# A nanobody against a bacterial DUF433 domain-containing protein

Target, a DUF433 domain-containing protein: MQFARITTNPQKMGGVPCIRSLRIPVTTVFGMFADGMRDQEILQALPDLEAEDIQEVLQYVATTLRVNSEAQGLKEVVQQTVKETMNNVLKKEKITFLNL

Starting nanobody, numbered sequentially along the chain: QVQLVESGGGLVRTGGSLRLSCAASGSIFSRKSMKWYRQAPGLQREWIATISPYGRTYYASSVEGRFTGSRENEETVYLYLNNLEPEDTAVYYCEVYFGKTGKSYWGQGTQVTVSS

This is the structural model for those sequences.
């Protein structure tokens, strides 16, 4: 899934995902939702944002959580395989890229 | 059954300061953000601040740097209004919003009047 409004620049804020060319991390906007703010309140707090930025933050966080859950599942299978057999787990193409 | 009571409003000169309070029935602020709104005559209610139970505070850009919110305890939050200007004249309300049900609870408001 592509996120046209989310940027990552290693030279900027330690490489955290930010909104467009702004210095506003995705996690800042998501934290406002977690604290019960409505979309319009977020726009009033951060007037450089657009409504579409807010929607894309939600999609980005949801996608990131799903990818991390899949990676954790692969780690658990690899750990079990160290005890038994790794061949079945290592047949999955993504294992070598998620080995941390 | 949630009751909110604002207090601390009054008349103040331009450049002056006030402290508003919002008191809630029960310990609602232990789990819910409290929000400050204001409504100037003839205008719509305007969100101005949110005080999180987790220590985060948020402000509308129109008041950032001048207004400061804080949580005293699970029943009381404050809003410090500094460097007041005549356009800050409004009735100030506190709100608790329950996102799961979509229900809001409001206080009756406290009047702030800033004279030149």
């Amino acid at each position: 899934m592509q996120f046209a409004r989310i940027t990552t620049n290693p030279q900027k804020m330690g490489g955290v995902p930010c909104i467009r060319s702004l210095r506003i991390p995705v996690t800042t906007v998501f934290g406002m939702f977690a604290d019960g703010m409505r979309d319009q309140e977020i726009l009033q707090a951060l007037p450089d944002l657009e409504a579409e930025d807010i929607q894309e933050v939600l999609q980005y966080v949801a996608t990131t959580l799903r990818v991390n859950s899949e990676a954790q599942g692969l780690k658990e299978v690899v750990q079990q395989t160290v005890k038994e057999t790794m061949n079945n787990v290592l047949k999955k193409e993504k294992i070598t890229f998620l080995n941390l | 059954q949630v009751q909110l009571v604002e207090s601390g409003g009054g008349l103040v000169r331009t450049g002056g300061s006030l402290r508003l309070s919002c008191a809630a029935s029960g310990s609602i602020f232990s789990r819910k953000s409290m929000k400050w709104y204001r409504q100037a005559p003839g205008l719509q209610r305007e969100w101005i601040a949110t005080i999180s139970p987790y220590g985060r505070t948020y402000y509308a850009s129109s008041v950032e740097g001048r207004f400061t919110g804080s949580r005293e305890n699970e029943e009381t939050v404050y809003l410090y209004l500094n460097n007041l200007e005549p356009e800050d004249t409004a009735v100030y309300y506190c709100e608790v919003y329950f996102g799961k049900t979509g229900k809001s609870y409001w206080g009756q408001g406290t009047q702030v009047t800033v004279s030149s």

All structures and binding outcomes here are predictions from modeled complexes, not measurements.

## Trial 1: S52F

Ser52, in the binder's CDR2, lay against the target's Asp35 and formed a hydrogen bond with it. With S52F, predicted binding went down. The variant could not be placed on the target with confidence, perhaps because a site so close to a carboxylate suited a small hydroxyl group better than a bulky ring.

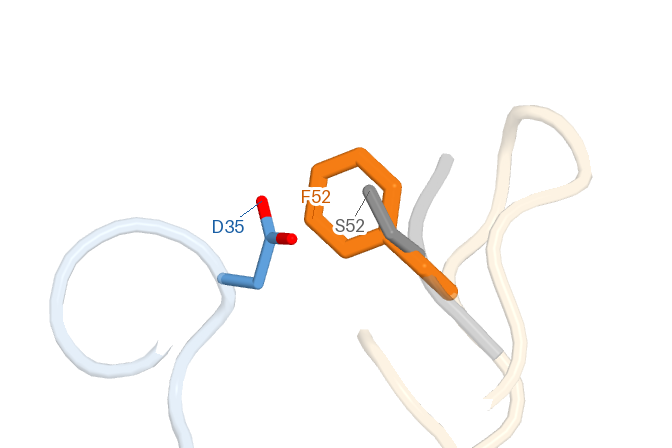
S52F beside the target's Asp35, with the old side chain in gray, the new one in orange and target residues in blue. Only one of the repeated predictions is pictured each time, with dashes for its possible hydrogen bonds; a bond that most other predictions lack is treated as absent in the text.

## Trial 2: T50Y

The binder's Thr50, also in CDR2, rested on the target's Met37. Engineered into the reference, still the starting design, T50Y loosened predicted binding. No reliable complex emerged, suggesting that the space over the methionine could hold a short side chain but not a tyrosine.

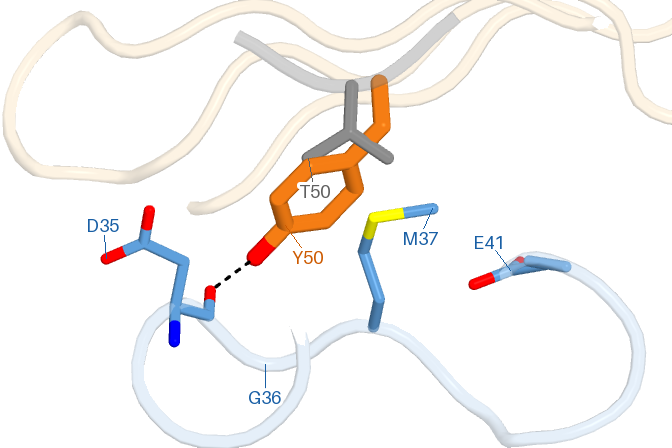
T50Y with the target's Asp35, Gly36, Met37 and Glu41.

## Trial 3: G99L

Gly99, in the binder's CDR3, had no lasting contact with the target. Against the reference, G99L was predicted to win on binding, and the variant became the new reference. Leu99 only grazed the target's Phe33, which seemed too little to explain the gain. Replacing a flexible glycine may also have steadied the loop.

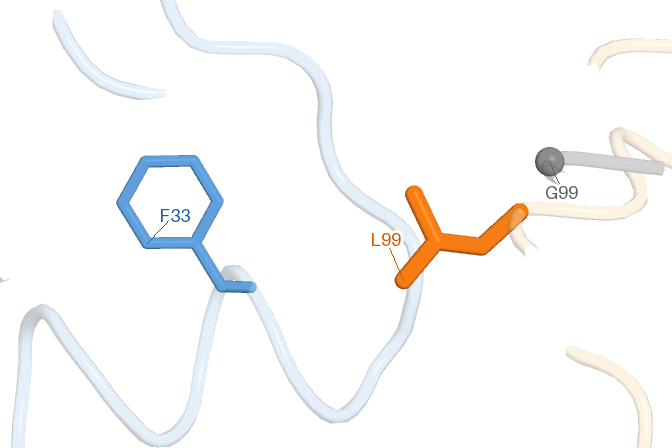
G99L and the target's Phe33.

## Trial 4: Y54F

The binder's Tyr54, in CDR2, brushed the target's Asp35. Checked in silico, Y54F looked like an even trade, and the reference kept its tyrosine. Phe54 made no persistent contact, so the hydroxyl group and the glancing touch had probably contributed little.

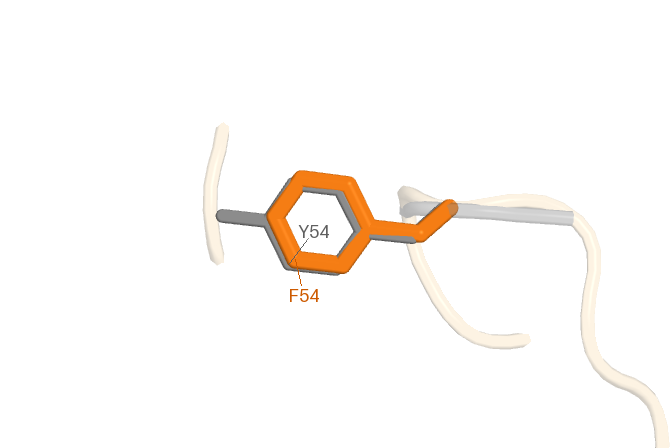
Y54F, with the old binder laid onto the new pose and no target residue near enough to draw.

## Trial 5: S33K

Ser33, in the binder's CDR1, was hydrogen-bonded to the backbone of the target's Asp35. In predicted binding, the S33K variant was severely impaired.

Lys33 instead leaned on the target's Gly36 and bonded to its backbone. Elsewhere, the binder's Glu95 lost its salt bridge to the target's Arg38, and the binder's Tyr97 came away from that arginine. The long side chain apparently gained its new hydrogen bond at the cost of disturbing the surrounding interface.

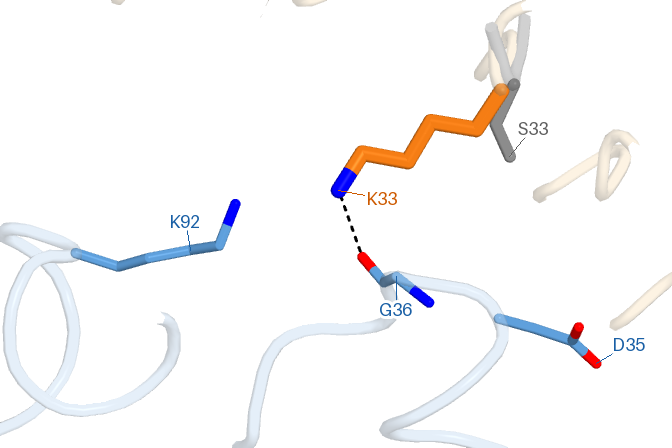
S33K with the target's Asp35, Gly36 and Lys92, the old binder laid onto the new pose.

## Trial 6: Y97D

Tyr97, in the binder's CDR3, lay against the target's Arg38. When Y97D was introduced, computed binding fell. Asp97 did form a salt bridge with Arg38, but the binder's Glu95 already paired with that residue. Another charge partner probably could not repay the loss of a broad aromatic surface.

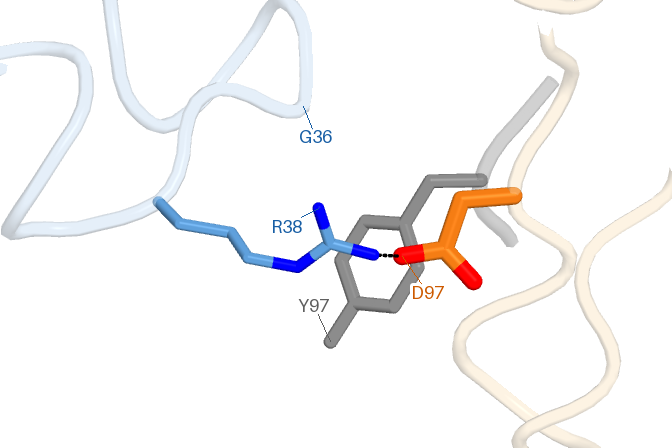
Y97D near the target's Gly36 and Arg38.

## Trial 7: Y58K

The binder's Tyr58, in CDR2, packed against the target's Met32, Asp35 and Met37 and was hydrogen-bonded to Asp35. Built into the reference, Y58K greatly loosened predicted binding. The variant had no dependable pose. Although lysine could in principle pair with the aspartate, it lacked the ring that had covered the methionines, and that combination of nonpolar surface and hydroxyl was probably what the site required.

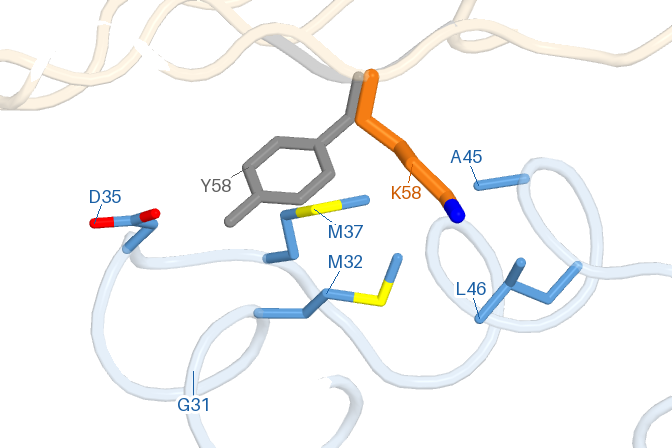
Y58K among the target's Met32, Asp35, Met37 and nearby residues, the variant laid onto the earlier design's pose.

## Trial 8: Y97R

This mutation put a positive charge in place of the binder's Tyr97, which rested on the target's Arg38. Against the reference, Y97R lost on predicted binding. Arg97 sat close to the like charge of Arg38, where repulsion would be expected. Since aspartate had also fared worse, the broader lesson seemed to be that a neutral ring suited this position better than either charge.

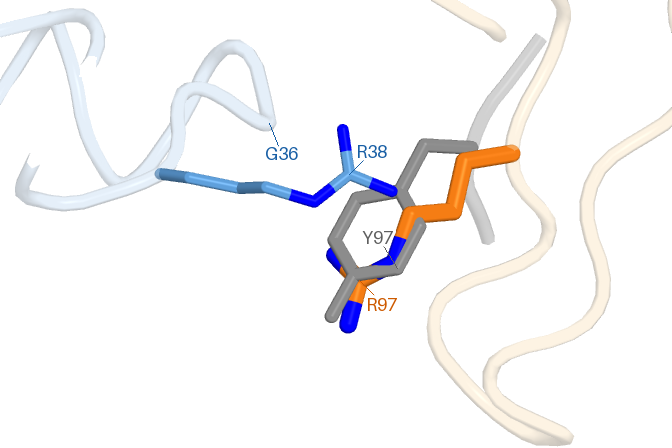
Y97R near the target's Gly36 and Arg38.

## Trial 9: S33T

Threonine added a methyl group to the binder's Ser33, whose hydrogen bond reached the backbone of the target's Asp35. Checked in silico, S33T looked like a downgrade. Thr33 kept that bond, so the contacts offered no clear explanation. Taken with the lysine result, the loss suggested little room for anything larger than serine.

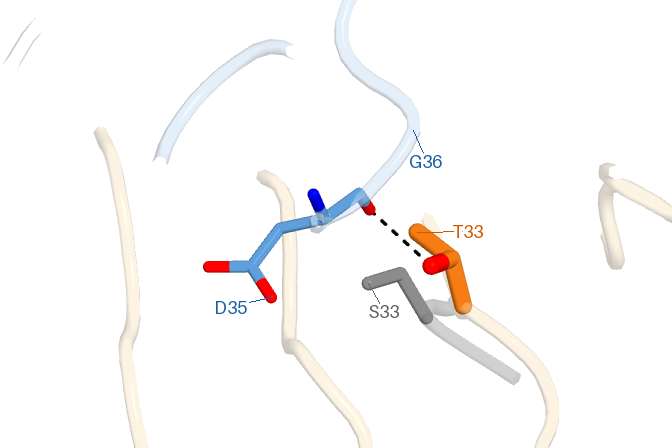
S33T beside the target's Asp35 and Gly36.

## Trial 10: T50E

Here glutamate replaced the binder's Thr50, the residue resting on the target's Met37. Binding-wise, the T50E variant was predicted to be badly impaired. No convincing arrangement of the complex was found. Like tyrosine, glutamate may have been too long, and it would also have brought a negative charge to a nonpolar contact near the target's Asp35 and Glu41.

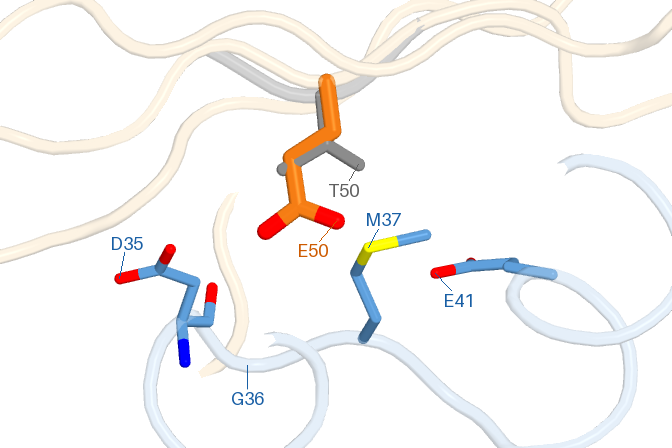
T50E with the target's Asp35, Gly36, Met37 and Glu41, the variant laid onto the earlier design's pose.

## Trial 11: E95T

Glu95, in the binder's CDR3, formed a salt bridge with the target's Arg38 while lying near the like-charged Glu41. With E95T, predicted binding went down.

Thr95 held no steady contact with the target, and Arg38 also lost its hydrogen bond to the binder's Tyr37 and its packing with the binder's Tyr97. The glutamate had probably held the arginine in position for these neighbors, a benefit that outweighed any repulsion from Glu41.

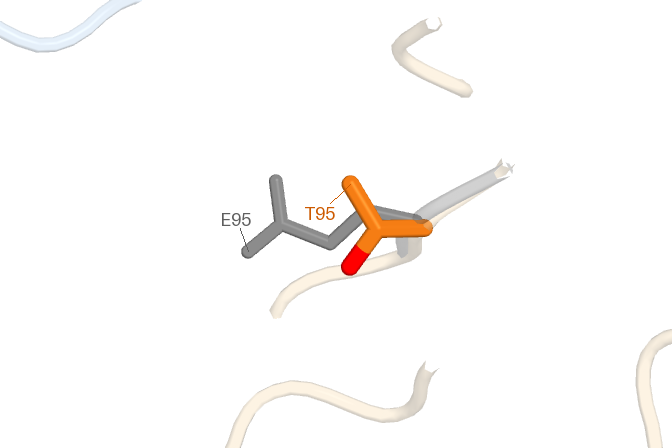
E95T, with the old binder laid onto the new pose and no target residue within drawing range.

## Trial 12: L99F

The binder's Leu99 made only glancing contact with the target's Phe33. Engineered into the reference, L99F roughly preserved predicted binding, and leucine was retained. Phe99 had no consistent target contact, which supported the idea that the earlier gain owed more to replacing glycine than to touching Phe33.

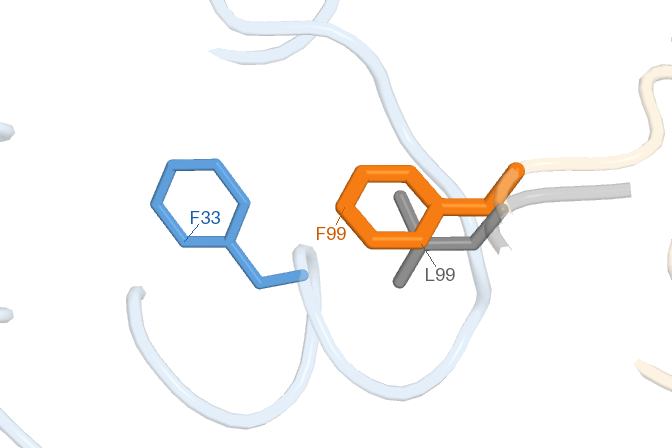
L99F and the target's Phe33.

## Trial 13: S52D

In the reference, the binder's Ser52 sat against the target's Asp35. S52D was predicted to lose on binding by a wide margin. The variant did not settle into a credible pose, plausibly because it set one carboxylate against another. Together with the phenylalanine result, this pointed to a site for a small, uncharged residue.

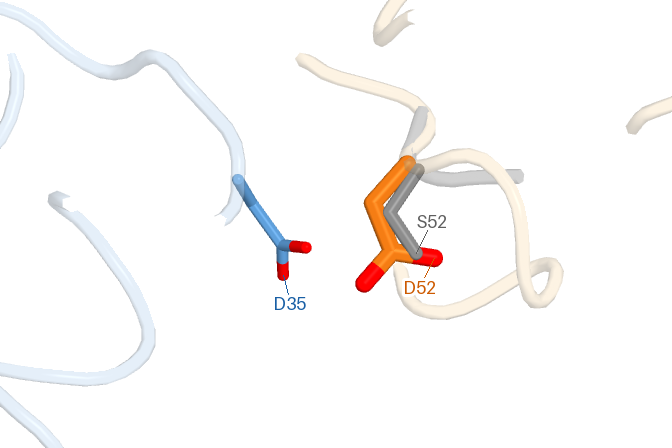
S52D beside the target's Asp35, the variant laid onto the earlier design's pose.

## Trial 14: E95K

Lysine reversed the charge of the binder's Glu95, which paired with the target's Arg38 and lay close to its Glu41. Checked in silico, E95K looked like a major downgrade. The complex could not be modeled with confidence. Removing the negative charge had been costly and reversing it was more so, suggesting that Arg38, rather than Glu41, set the charge preferred here.

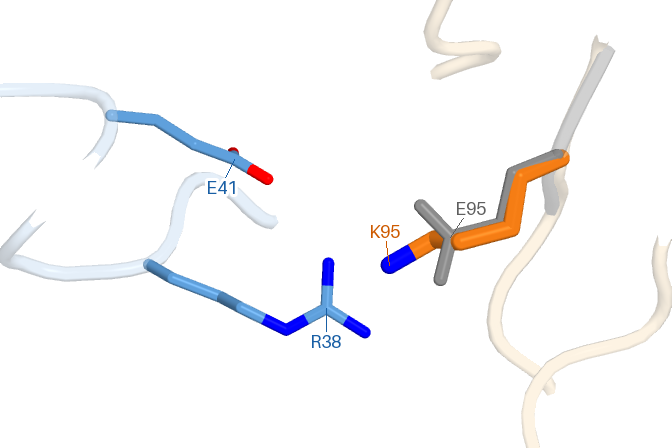
E95K with the target's Arg38 and Glu41, the variant laid onto the earlier design's pose.

## Trial 15: K103E

Lys103, in the binder's CDR3, had no regular contact with the target. In predicted binding, the K103E variant was improved, and it became the reference, carrying G99L with it.

Glu103 made no steady contact either, but the loop's other contacts changed. The binder's Tyr97 moved from the target's Arg38 to Gly36, Leu99 settled against the target's Asp35, and Ser104 gave up a hydrogen bond to Arg38. The benefit was probably indirect, arising from how the loop lay on the target.

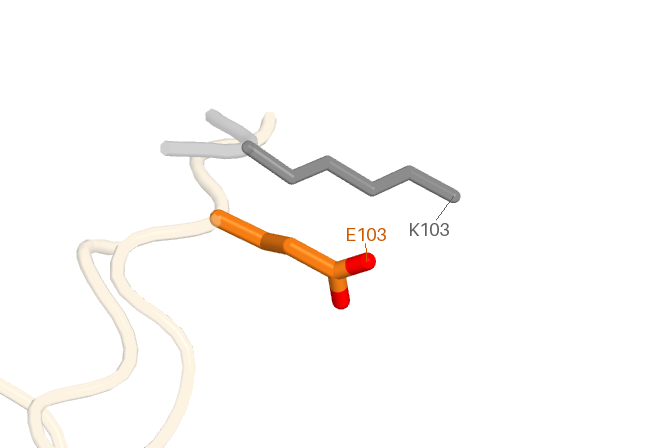
K103E, with no target residue close enough to be drawn.

## Trial 16: G102E

The binder's neighboring Gly102 had no stable contact with the target. When G102E was added, computed binding dropped.

Glu102 just reached the target's Asn88, and the preceding rearrangement was undone. The binder's Tyr97 and Ser104 returned to the target's Arg38, while Tyr97 left Gly36 and Leu99 left Asp35. The newer loop arrangement may have depended on the backbone freedom of glycine at this position.

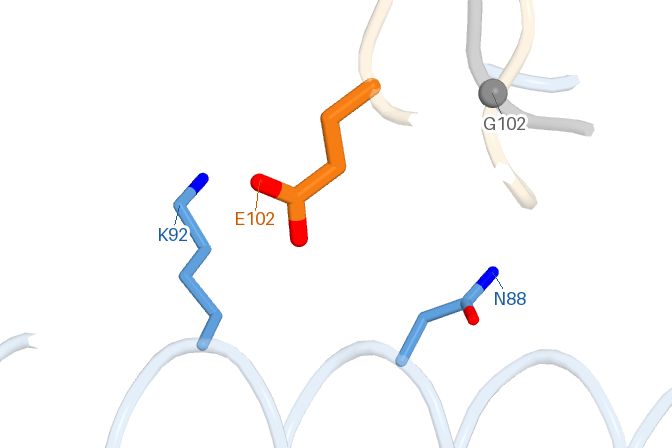
G102E with the target's Asn88 and Lys92, the old binder laid onto the new pose.

## Trial 17: T50Y

Tyrosine was tried at binder position 50 in the reference carrying G99L+K103E, where Thr50 still lay on the target's Met37. The T50Y mutation sharply loosened predicted binding. Again there was no trustworthy pose, so the CDR3 mutations had apparently made no room for a large ring here.

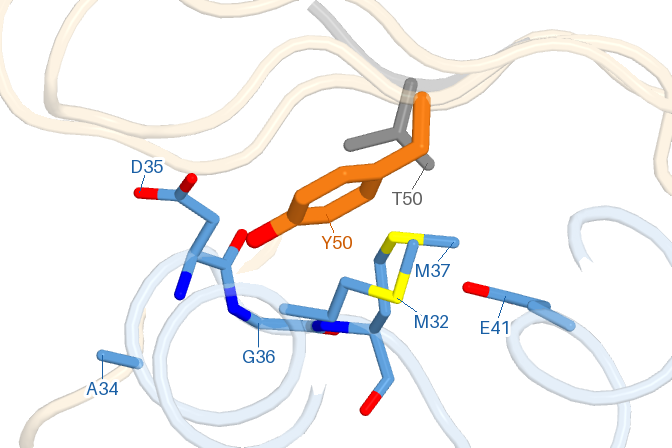
T50Y with the target's Met37 and surrounding residues, the variant laid onto the earlier design's pose.

## The resulting design

The best design carried G99L+K103E. Its predicted binding was far better than that of the starting nanobody, although the modeled interface was only moderately confident.

Final sequence: QVQLVESGGGLVRTGGSLRLSCAASGSIFSRKSMKWYRQAPGLQREWIATISPYGRTYYASSVEGRFTGSRENEETVYLYLNNLEPEDTAVYYCEVYFLKTGESYWGQGTQVTVSS

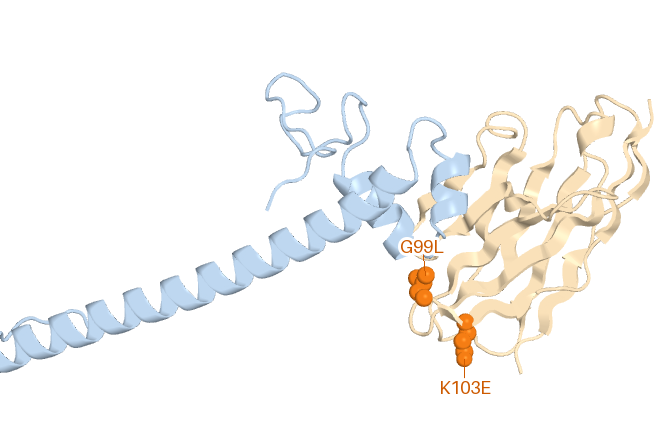
The final complex, with the target in pale blue, the binder in pale orange and the side chains that differ from the start as orange spheres.

## What the target wants from a binder

The predictions favored a close fit to the target's stretch from Asp35 to Arg38. Around Asp35 and Met37, they preferred small, uncharged hydroxyl residues at binder positions 33, 50 and 52, together with Tyr58 to cover the methionines and bond to the aspartate. Facing Arg38, they favored the negative charge of Glu95, with a neutral aromatic residue at position 97.

Other binder residues supported the modeled interface but were never varied. Lys35 and Arg56 formed salt bridges with the target's Glu41 and Asp35, respectively, and Tyr37 bonded to Arg38 and Glu41. Trp47 covered Met37, Glu41, Gln44 and Ala45, while Ser61 bonded to the backbone of Gln44.

The predicted gains came from CDR3 positions that initially made no steady contact, with leucine or phenylalanine favored at 99 and glutamate at 103, while glycine was best left at 102. The predictions argued against enlarging the small contact residues, placing an acid at 50 or 52, removing or reversing the charge at 95, and trading Tyr58 or Tyr97 for a charged side chain, even one that offered a salt bridge.